# Reading a nanobody interface, one mutation at a time

The target is a DUF1287 domain-containing protein from unclassified Mesorhizobium.

Target sequence: MRTSTTAGCPISPCSSNGGGASLAVSDDPADYQPGDLVTQMLPGNLTHIAIVSTNRSTEAPERPLVIHNIGRGAREEDTLFVFRRTGHFRFAPA

Starting nanobody, numbered sequentially like the target: QVQLVESGGGLVQAEGSLRLSCLVSGDIEYWNLIGWYRQAPGKQREFVARIYSAGNTYYADSVRGRFTISKDNSKKTLYLQMGSLQPEDTAVYYCRLEDEGDYWGQGTQVTVSS

In silico complex, binder last:
Amino acid sequence: MRTSTTAGCPISPCSSNGGGASLAVSDDPADYQPGDLVTQMLPGNLTHIAIVSTNRSTEAPERPLVIHNIGRGAREEDTLFVFRRTGHFRFAPA
Amino acid sequence: QVQLVESGGGLVQAEGSLRLSCLVSGDIEYWNLIGWYRQAPGKQREFVARIYSAGNTYYADSVRGRFTISKDNSKKTLYLQMGSLQPEDTAVYYCRLEDEGDYWGQGTQVTVSS
Repeated sequence: MRTSTTAGCPISPCSSNGGGASLAVSDDPADYQPGDLVTQMLPGNLTHIAIVSTNRSTEAPERPLVIHNIGRGAREEDTLFVFRRTGHFRFAPA
Repeated sequence: QVQLVESGGGLVQAEGSLRLSCLVSGDIEYWNLIGWYRQAPGKQREFVARIYSAGNTYYADSVRGRFTISKDNSKKTLYLQMGSLQPEDTAVYYCRLEDEGDYWGQGTQVTVSS
């Protein structure tokens, strides 16, 4: 997982109360919409951030893919339900 | 350290019914994405049904209306109730748990005779 921690960062933590809403961590794939932010616990107790994609799994079209950066750039994968989800957030347009 | 063991397969007449079971054992506290797949002779393994922890179920078109997936969390058991069985349902049926390791069982043979 690659995170951005630079000063003046574009990520909401520079404003600790960004405009997003915390949503239930749902076990229903239909509750995840493109652009949602999801936190997941990877093996080794590593927290990971992913963004829900507009693309869906070809094997399981009821669920979206997620986009995450795991070192060498963004990757789009069918892992929304592979790792335990710990948070779900949706950012409203300003 | 997670094991999946299928049972309940066998020989059945067309239009008959079977219930398959998959016992999930081992040190797992979370099983959110589990389902059934099958592989007929000379064909690739194909999706049959899956169930999410929320209870939502999804089926391949070829089995929708005839098969019902369910699970019993207290018994750590996944079920597939198969009705109106036809010869084309003949296959080895596999249980698959996708959580954190992508686990498969050894399979159970279902043979539907006409």

Every structure and every outcome here is computed by a structure prediction model; nobody has measured binding for any of these designs.

## The start of CDR1 and the end of CDR3

Q: The starting design is the first lead. Y30 sits in the binder's CDR1. What happens with Y30W?

A: Computed binding stays about where it was, so the mutation is not carried forward. In the lead, Y30 hydrogen-bonds to the target's D27 and R85 and lies against R84. W30 has no steady contact with the target. Tryptophan is larger but lacks tyrosine's hydroxyl, which may be why the hydrogen bonds go. The contacts don't explain why their loss costs so little.

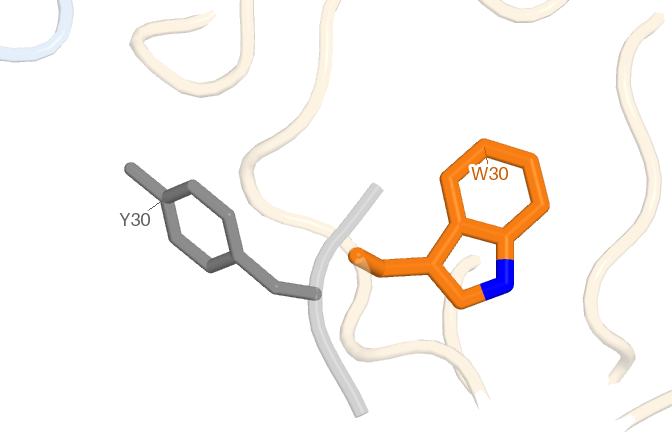
Y30W, with the old side chain in gray and the new one in orange; no target residue, which would be blue, is close enough to be drawn. Dashes in these pictures mark polar contacts in a single prediction; the text goes by what most predictions agree on, which may be fewer bonds.

Q: Now three mutations go in together: E29D and N32D in CDR1, and E100Y in CDR3. Does the design gain or lose?

A: Neither, to any clear degree, and the lead stays as it was. D29 forms a salt bridge with the target's R84, which E29 only grazed. N32 packed against F81; D32 instead pairs with R85 but sits near D27, another negative charge. Y100 keeps the backbone hydrogen bond to V82 that E100 had and adds packing on P43 and F83. Gains and costs may offset one another, though the mutations can't be judged separately here.

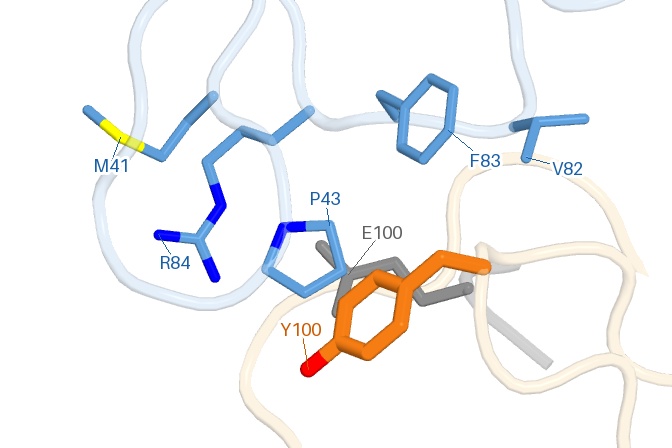
E100Y, one of the three mutations, with the target's M41, P43, V82, F83 and R84.

## The middle of CDR2

Q: Y52 lies in CDR2. What does Y52N do to the lead?

A: The modelled interface deteriorates badly, and the mutation is dropped. Y52 packs on the target's P29, E62 and F81 and hydrogen-bonds to E62 and R63. With N52, the model no longer settles on a reliable placement, so no new contacts can be read. Asparagine is polar but small and has no ring, so it probably can't cover the same surface.

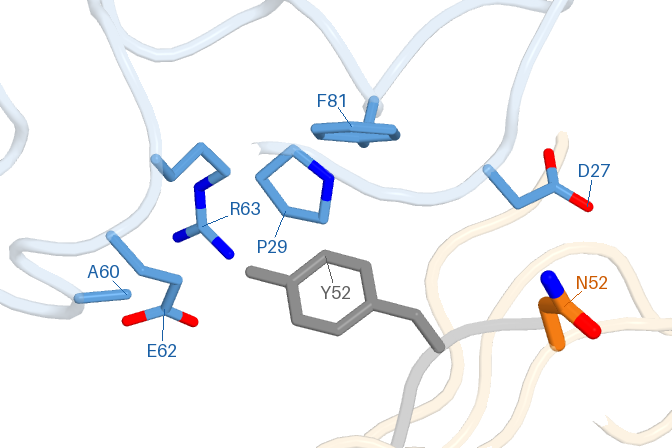
Y52N, with the target's D27, P29, A60, E62, R63 and F81.

Q: Further along CDR2 is N56. How does the lead respond to N56Y?

A: Computed binding goes down steeply, and N56 stays. N56 hydrogen-bonds to the target's D28. Y56 packs on D27 and D28 without that hydrogen bond, while binder residues N32 and A54 lose their packing on F81 and D28 respectively. A plausible reading is that a neutral ring against two acidic residues doesn't repay the lost polar contact.

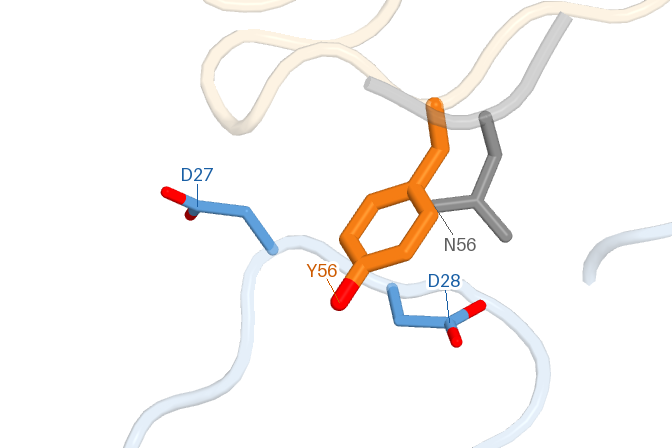
N56Y, with the target's D27 and D28.

Q: S53A in CDR2 is paired with E98K in CDR3. Better, worse or level?

A: Level: computed binding hardly moves, and neither mutation is kept. A53 still packs on the target's D27, as S53 did. E98 had a salt bridge with R63 but also sat near the like-charged E59; K98 gives up both and packs on V82. Binder residues L33 and Y52 also pick up packing, L33 on R63 and F81, Y52 on R63. These changes may balance, but the pair doesn't show what either mutation does alone.

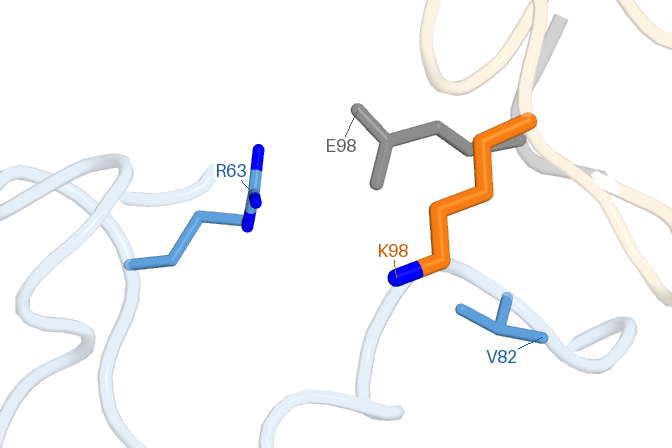
E98K, one of the two mutations, with the target's R63 and V82.

Q: Back to position 52, this time with a long, positively charged side chain: Y52K. What follows?

A: A large drop in computed binding, so Y52 remains in the lead. No dependable placement emerges for K52, and the tyrosine's contacts with the target's P29, E62, F81 and R63 can't be counted on. Lysine could in principle pair with E62, but it brings no ring for F81 and would add positive charge near R63, which may be why it fails to substitute.

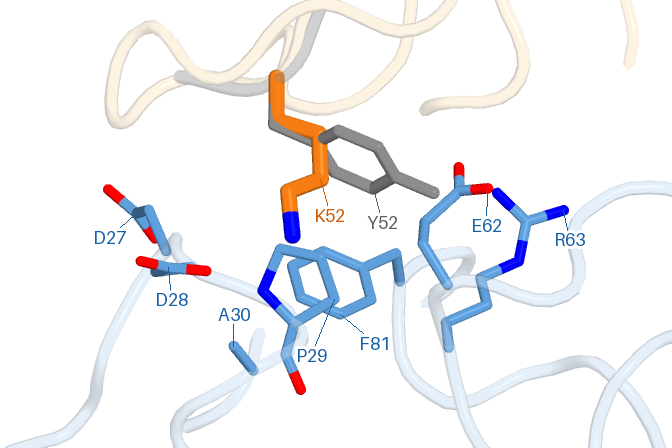
Y52K, laid onto the earlier design's pose, with the target's D27, D28, P29, A30, E62, R63 and F81.

Q: And the opposite charge at the same place, Y52E?

A: The modelled interface again falls apart to a large extent, and the lead is unchanged. E52 has no confident position either. Glutamate might suit the target's R63, but it would face the like charge of E62 and lacks an aromatic ring, a likely handicap beside P29 and F81.

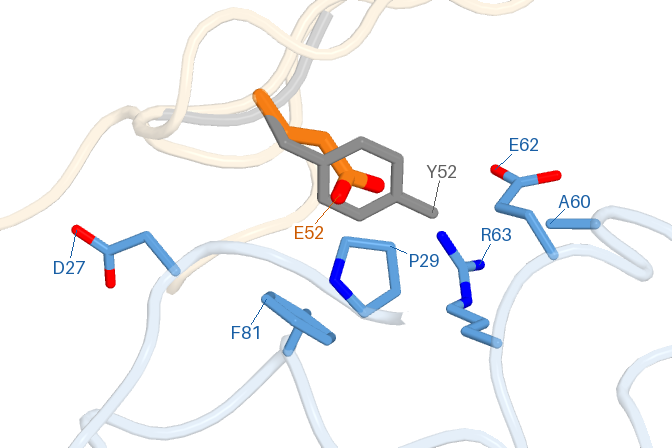
Y52E, laid onto the earlier design's pose, with the target's D27, P29, A60, E62, R63 and F81.

## All three loops together

Q: Three mutations now span the loops: N32Q in CDR1, N56K in CDR2 and E100Y in CDR3. Where does computed binding go?

A: It goes up, and all three mutations enter the current lead. Q32 keeps the packing on the target's F81 and adds hydrogen bonds to R85 and to the backbone of F81 and F83. K56 replaces a hydrogen bond to D28 with a salt bridge and packing. Y100 packs on P43 and F83 while holding the backbone hydrogen bond to V82. Opposite charges at K56 and D28 probably help, but the gain belongs to the set.

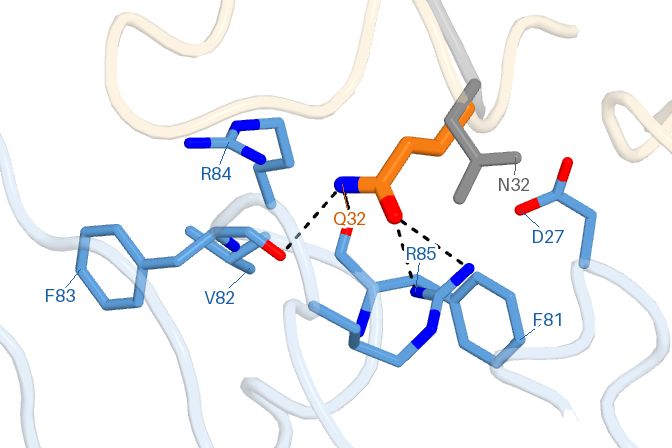
N32Q, one of the three mutations, with the target's D27, F81, V82, F83, R84 and R85.

## CDR2 around Y52 and Y58

Q: From this new lead, Y52R is combined with K56N, which restores the starting residue at 56. What becomes of the design?

A: The modelled interface deteriorates severely, and both mutations are discarded. Neither R52 nor N56 has a trustworthy placement, so the tyrosine's contacts and the K56 salt bridge with the target's D28 both go. Since N56 was present in the starting design, the change at 52 is the likelier cause, though the pair doesn't prove it.

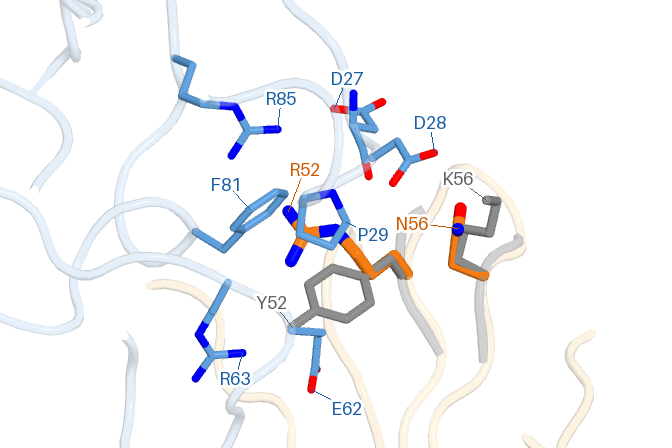
Y52R and K56N, laid onto the earlier design's pose, with the target's D27, D28, P29, E62, R63, F81 and R85.

Q: Y58 is also in CDR2. How does Y58E fare?

A: Poorly: computed binding falls a long way, and Y58 stays. The tyrosine packs on the target's E62, while E58 finds no confident position. Glutamate would put a negative charge beside another one, so repulsion is a reasonable suspect.

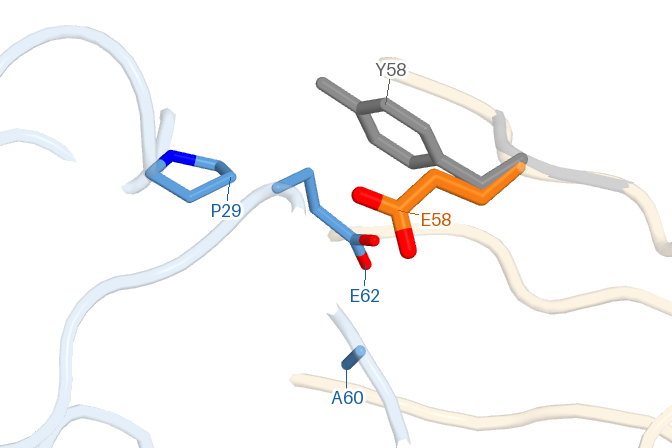
Y58E, laid onto the earlier design's pose, with the target's P29, A60 and E62.

Q: Position 52 has now met small, positive and negative side chains. What about a greasy one, Y52L?

A: Once more there is a large loss in computed binding, and the lead keeps Y52. L52 has no reliable placement. Leucine is hydrophobic enough for the target's F81 and P29, but it can't hydrogen-bond through its side chain to E62 or R63, so greasiness alone seems not to be enough.

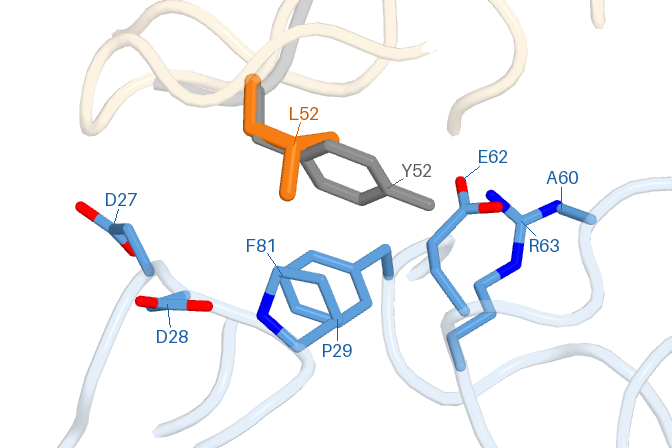
Y52L, laid onto the earlier design's pose, with the target's D27, D28, P29, A60, E62, R63 and F81.

## The acidic corner at D27 and D28

Q: Y30L in CDR1, S53P in CDR2 and E98D in CDR3 arrive together. Which way does the design move?

A: Downward: the modelled interface is plainly worse, and none of the three is kept. In the lead, Y30 and S53 each hydrogen-bond to the target's D27. L30 merely brushes R84, and P53 packs on D27 and F81 without the hydrogen bond. D98 only grazes R63, where E98 had a salt bridge. Q32 also loses its contacts with F81 and the backbone of F83. Fewer polar contacts may explain the drop, but the blame can't be divided.

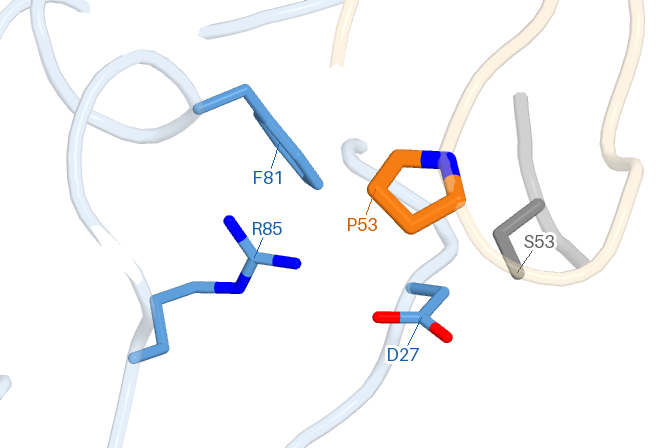
S53P, one of the three mutations, with the target's D27, F81 and R85.

Q: S53D, by itself, tests the same CDR2 position. What is the result?

A: Computed binding goes down, and S53 is retained. D53 still packs on the target's D27 but loses the serine's hydrogen bond and brings a second negative charge close by. Y30 trades its own hydrogen bond to D27 for packing on R84. Repulsion between the two aspartates is the simplest explanation.

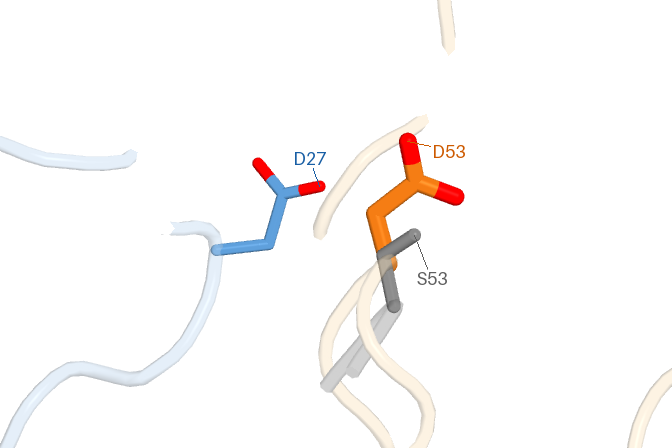
S53D, with the target's D27.

Q: Next to it, A54S is tried along with E98K in CDR3. Does the lead hold?

A: The lead gives way to this design: computed binding rises, and both mutations are carried forward. S54 keeps A54's packing on the target's D27 and D28 and adds a hydrogen bond to the backbone of D27. K98 swaps the salt bridge with R63 for packing on V82, and L33 gains packing on R63 and F81. There are losses too: Q32's hydrogen bonds to the backbone of F81 and F83, and Y30's to D27. The small, polar serine plausibly helps, but its share can't be separated from that of K98.

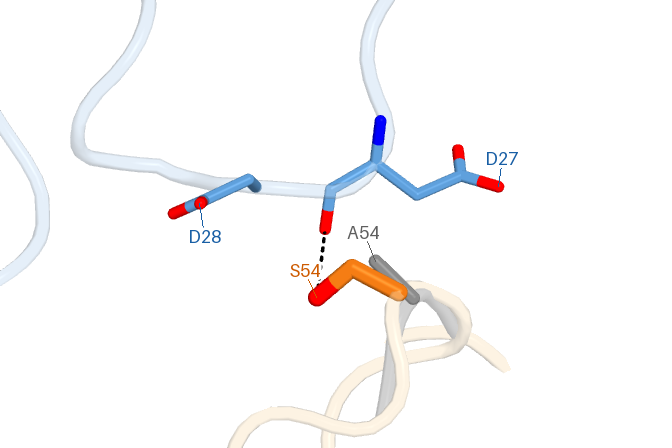
A54S, one of the two mutations, with the target's D27 and D28.

## The tip of CDR3

Q: D99 sits in CDR3. What does D99W bring?

A: An improved modelled interface, and W99 joins the lead. D99 scarcely met the target's V82, whereas W99 packs on F81, V82, F83 and R84. S53 gains a hydrogen bond to D27, while L33 loses its packing on R63. As the only mutation made, D99W accounts for the gain, probably because a broad aromatic side chain suits this largely hydrophobic strip.

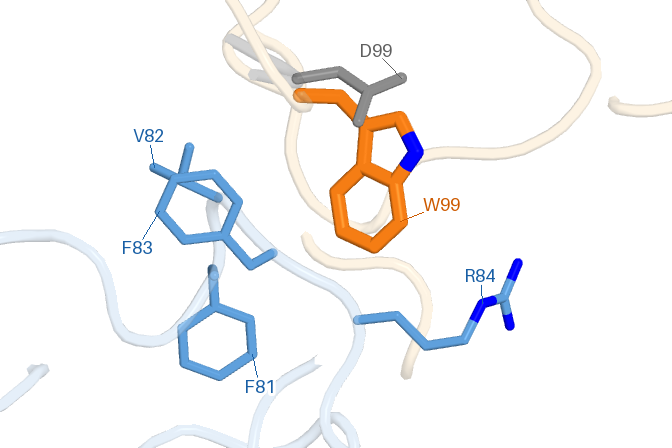
D99W, with the target's F81, V82, F83 and R84.

## Where CDR1 meets CDR2

Q: Finally, L33Y in CDR1 is joined by Y52F in CDR2. What does the model make of the pair?

A: Computed binding collapses, and the lead stands. L33 packs on the target's F81, and Y52 has its contacts with P29, E62, F81 and R63; neither Y33 nor F52 is placed with confidence. F52 keeps the ring but loses the hydroxyl, which may matter beside E62 and R63. L33Y could equally be at fault.

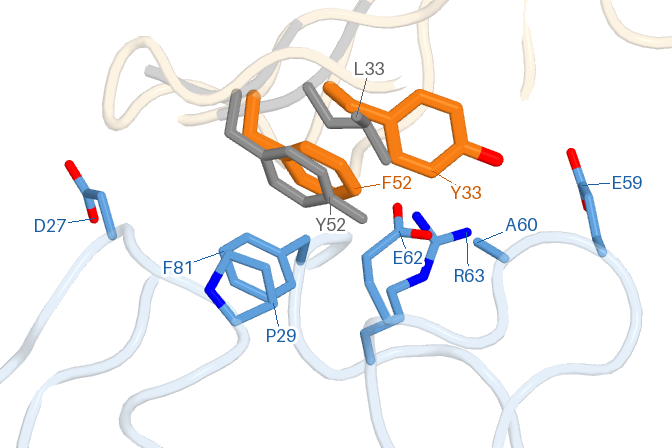
Y52F and L33Y, laid onto the earlier design's pose, with the target's D27, P29, E59, A60, E62, R63 and F81.

The overall best is therefore the design completed by D99W, with N32Q, A54S, N56K, E98K and E100Y also in place. Its computed binding is far better than that of the starting design, and its modelled pose is confident.

Final design: QVQLVESGGGLVQAEGSLRLSCLVSGDIEYWQLIGWYRQAPGKQREFVARIYSSGKTYYADSVRGRFTISKDNSKKTLYLQMGSLQPEDTAVYYCRLKWYGDYWGQGTQVTVSS

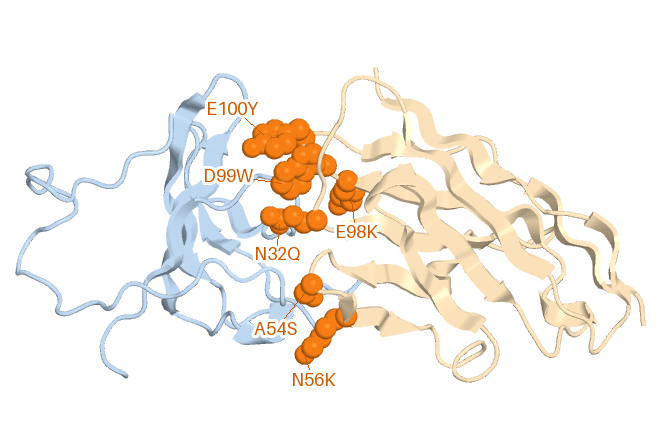
The whole final complex, with the target in pale blue, the binder in pale orange, and the side chains that differ from the start as orange spheres.

## What this target wants from a binder

The predictions favor keeping tyrosine at 52, against the target's P29, E62, R63 and F81. Every replacement tried there comes with a steep loss, though R and F were tested only alongside other mutations. Y58, beside E62, should not become glutamate; other choices there are untested.

Near the acidic D27 and D28, the predictions favor small polar side chains at 53 and 54 and a positive one at 56. Aspartate at 53 and tyrosine at 56 are best avoided. Serine at 54 and lysine at 56 appear only in improved combinations, so their separate worth is uncertain.

Along F81 to R84, a broad aromatic at 99 has the clearest support. Tyrosine at 100 looks suitable for P43 and F83, but it came once in a design that held level and once in one that improved. Lysine at 98 has the same mixed history. Glutamine at 32 fits F81 and R85 in the model, again without a test of its own.

R50 and R96 keep salt bridges with the target's acidic E62 and E59 in the final model. Neither was mutated, so preserving them is a cautious choice rather than a tested lesson.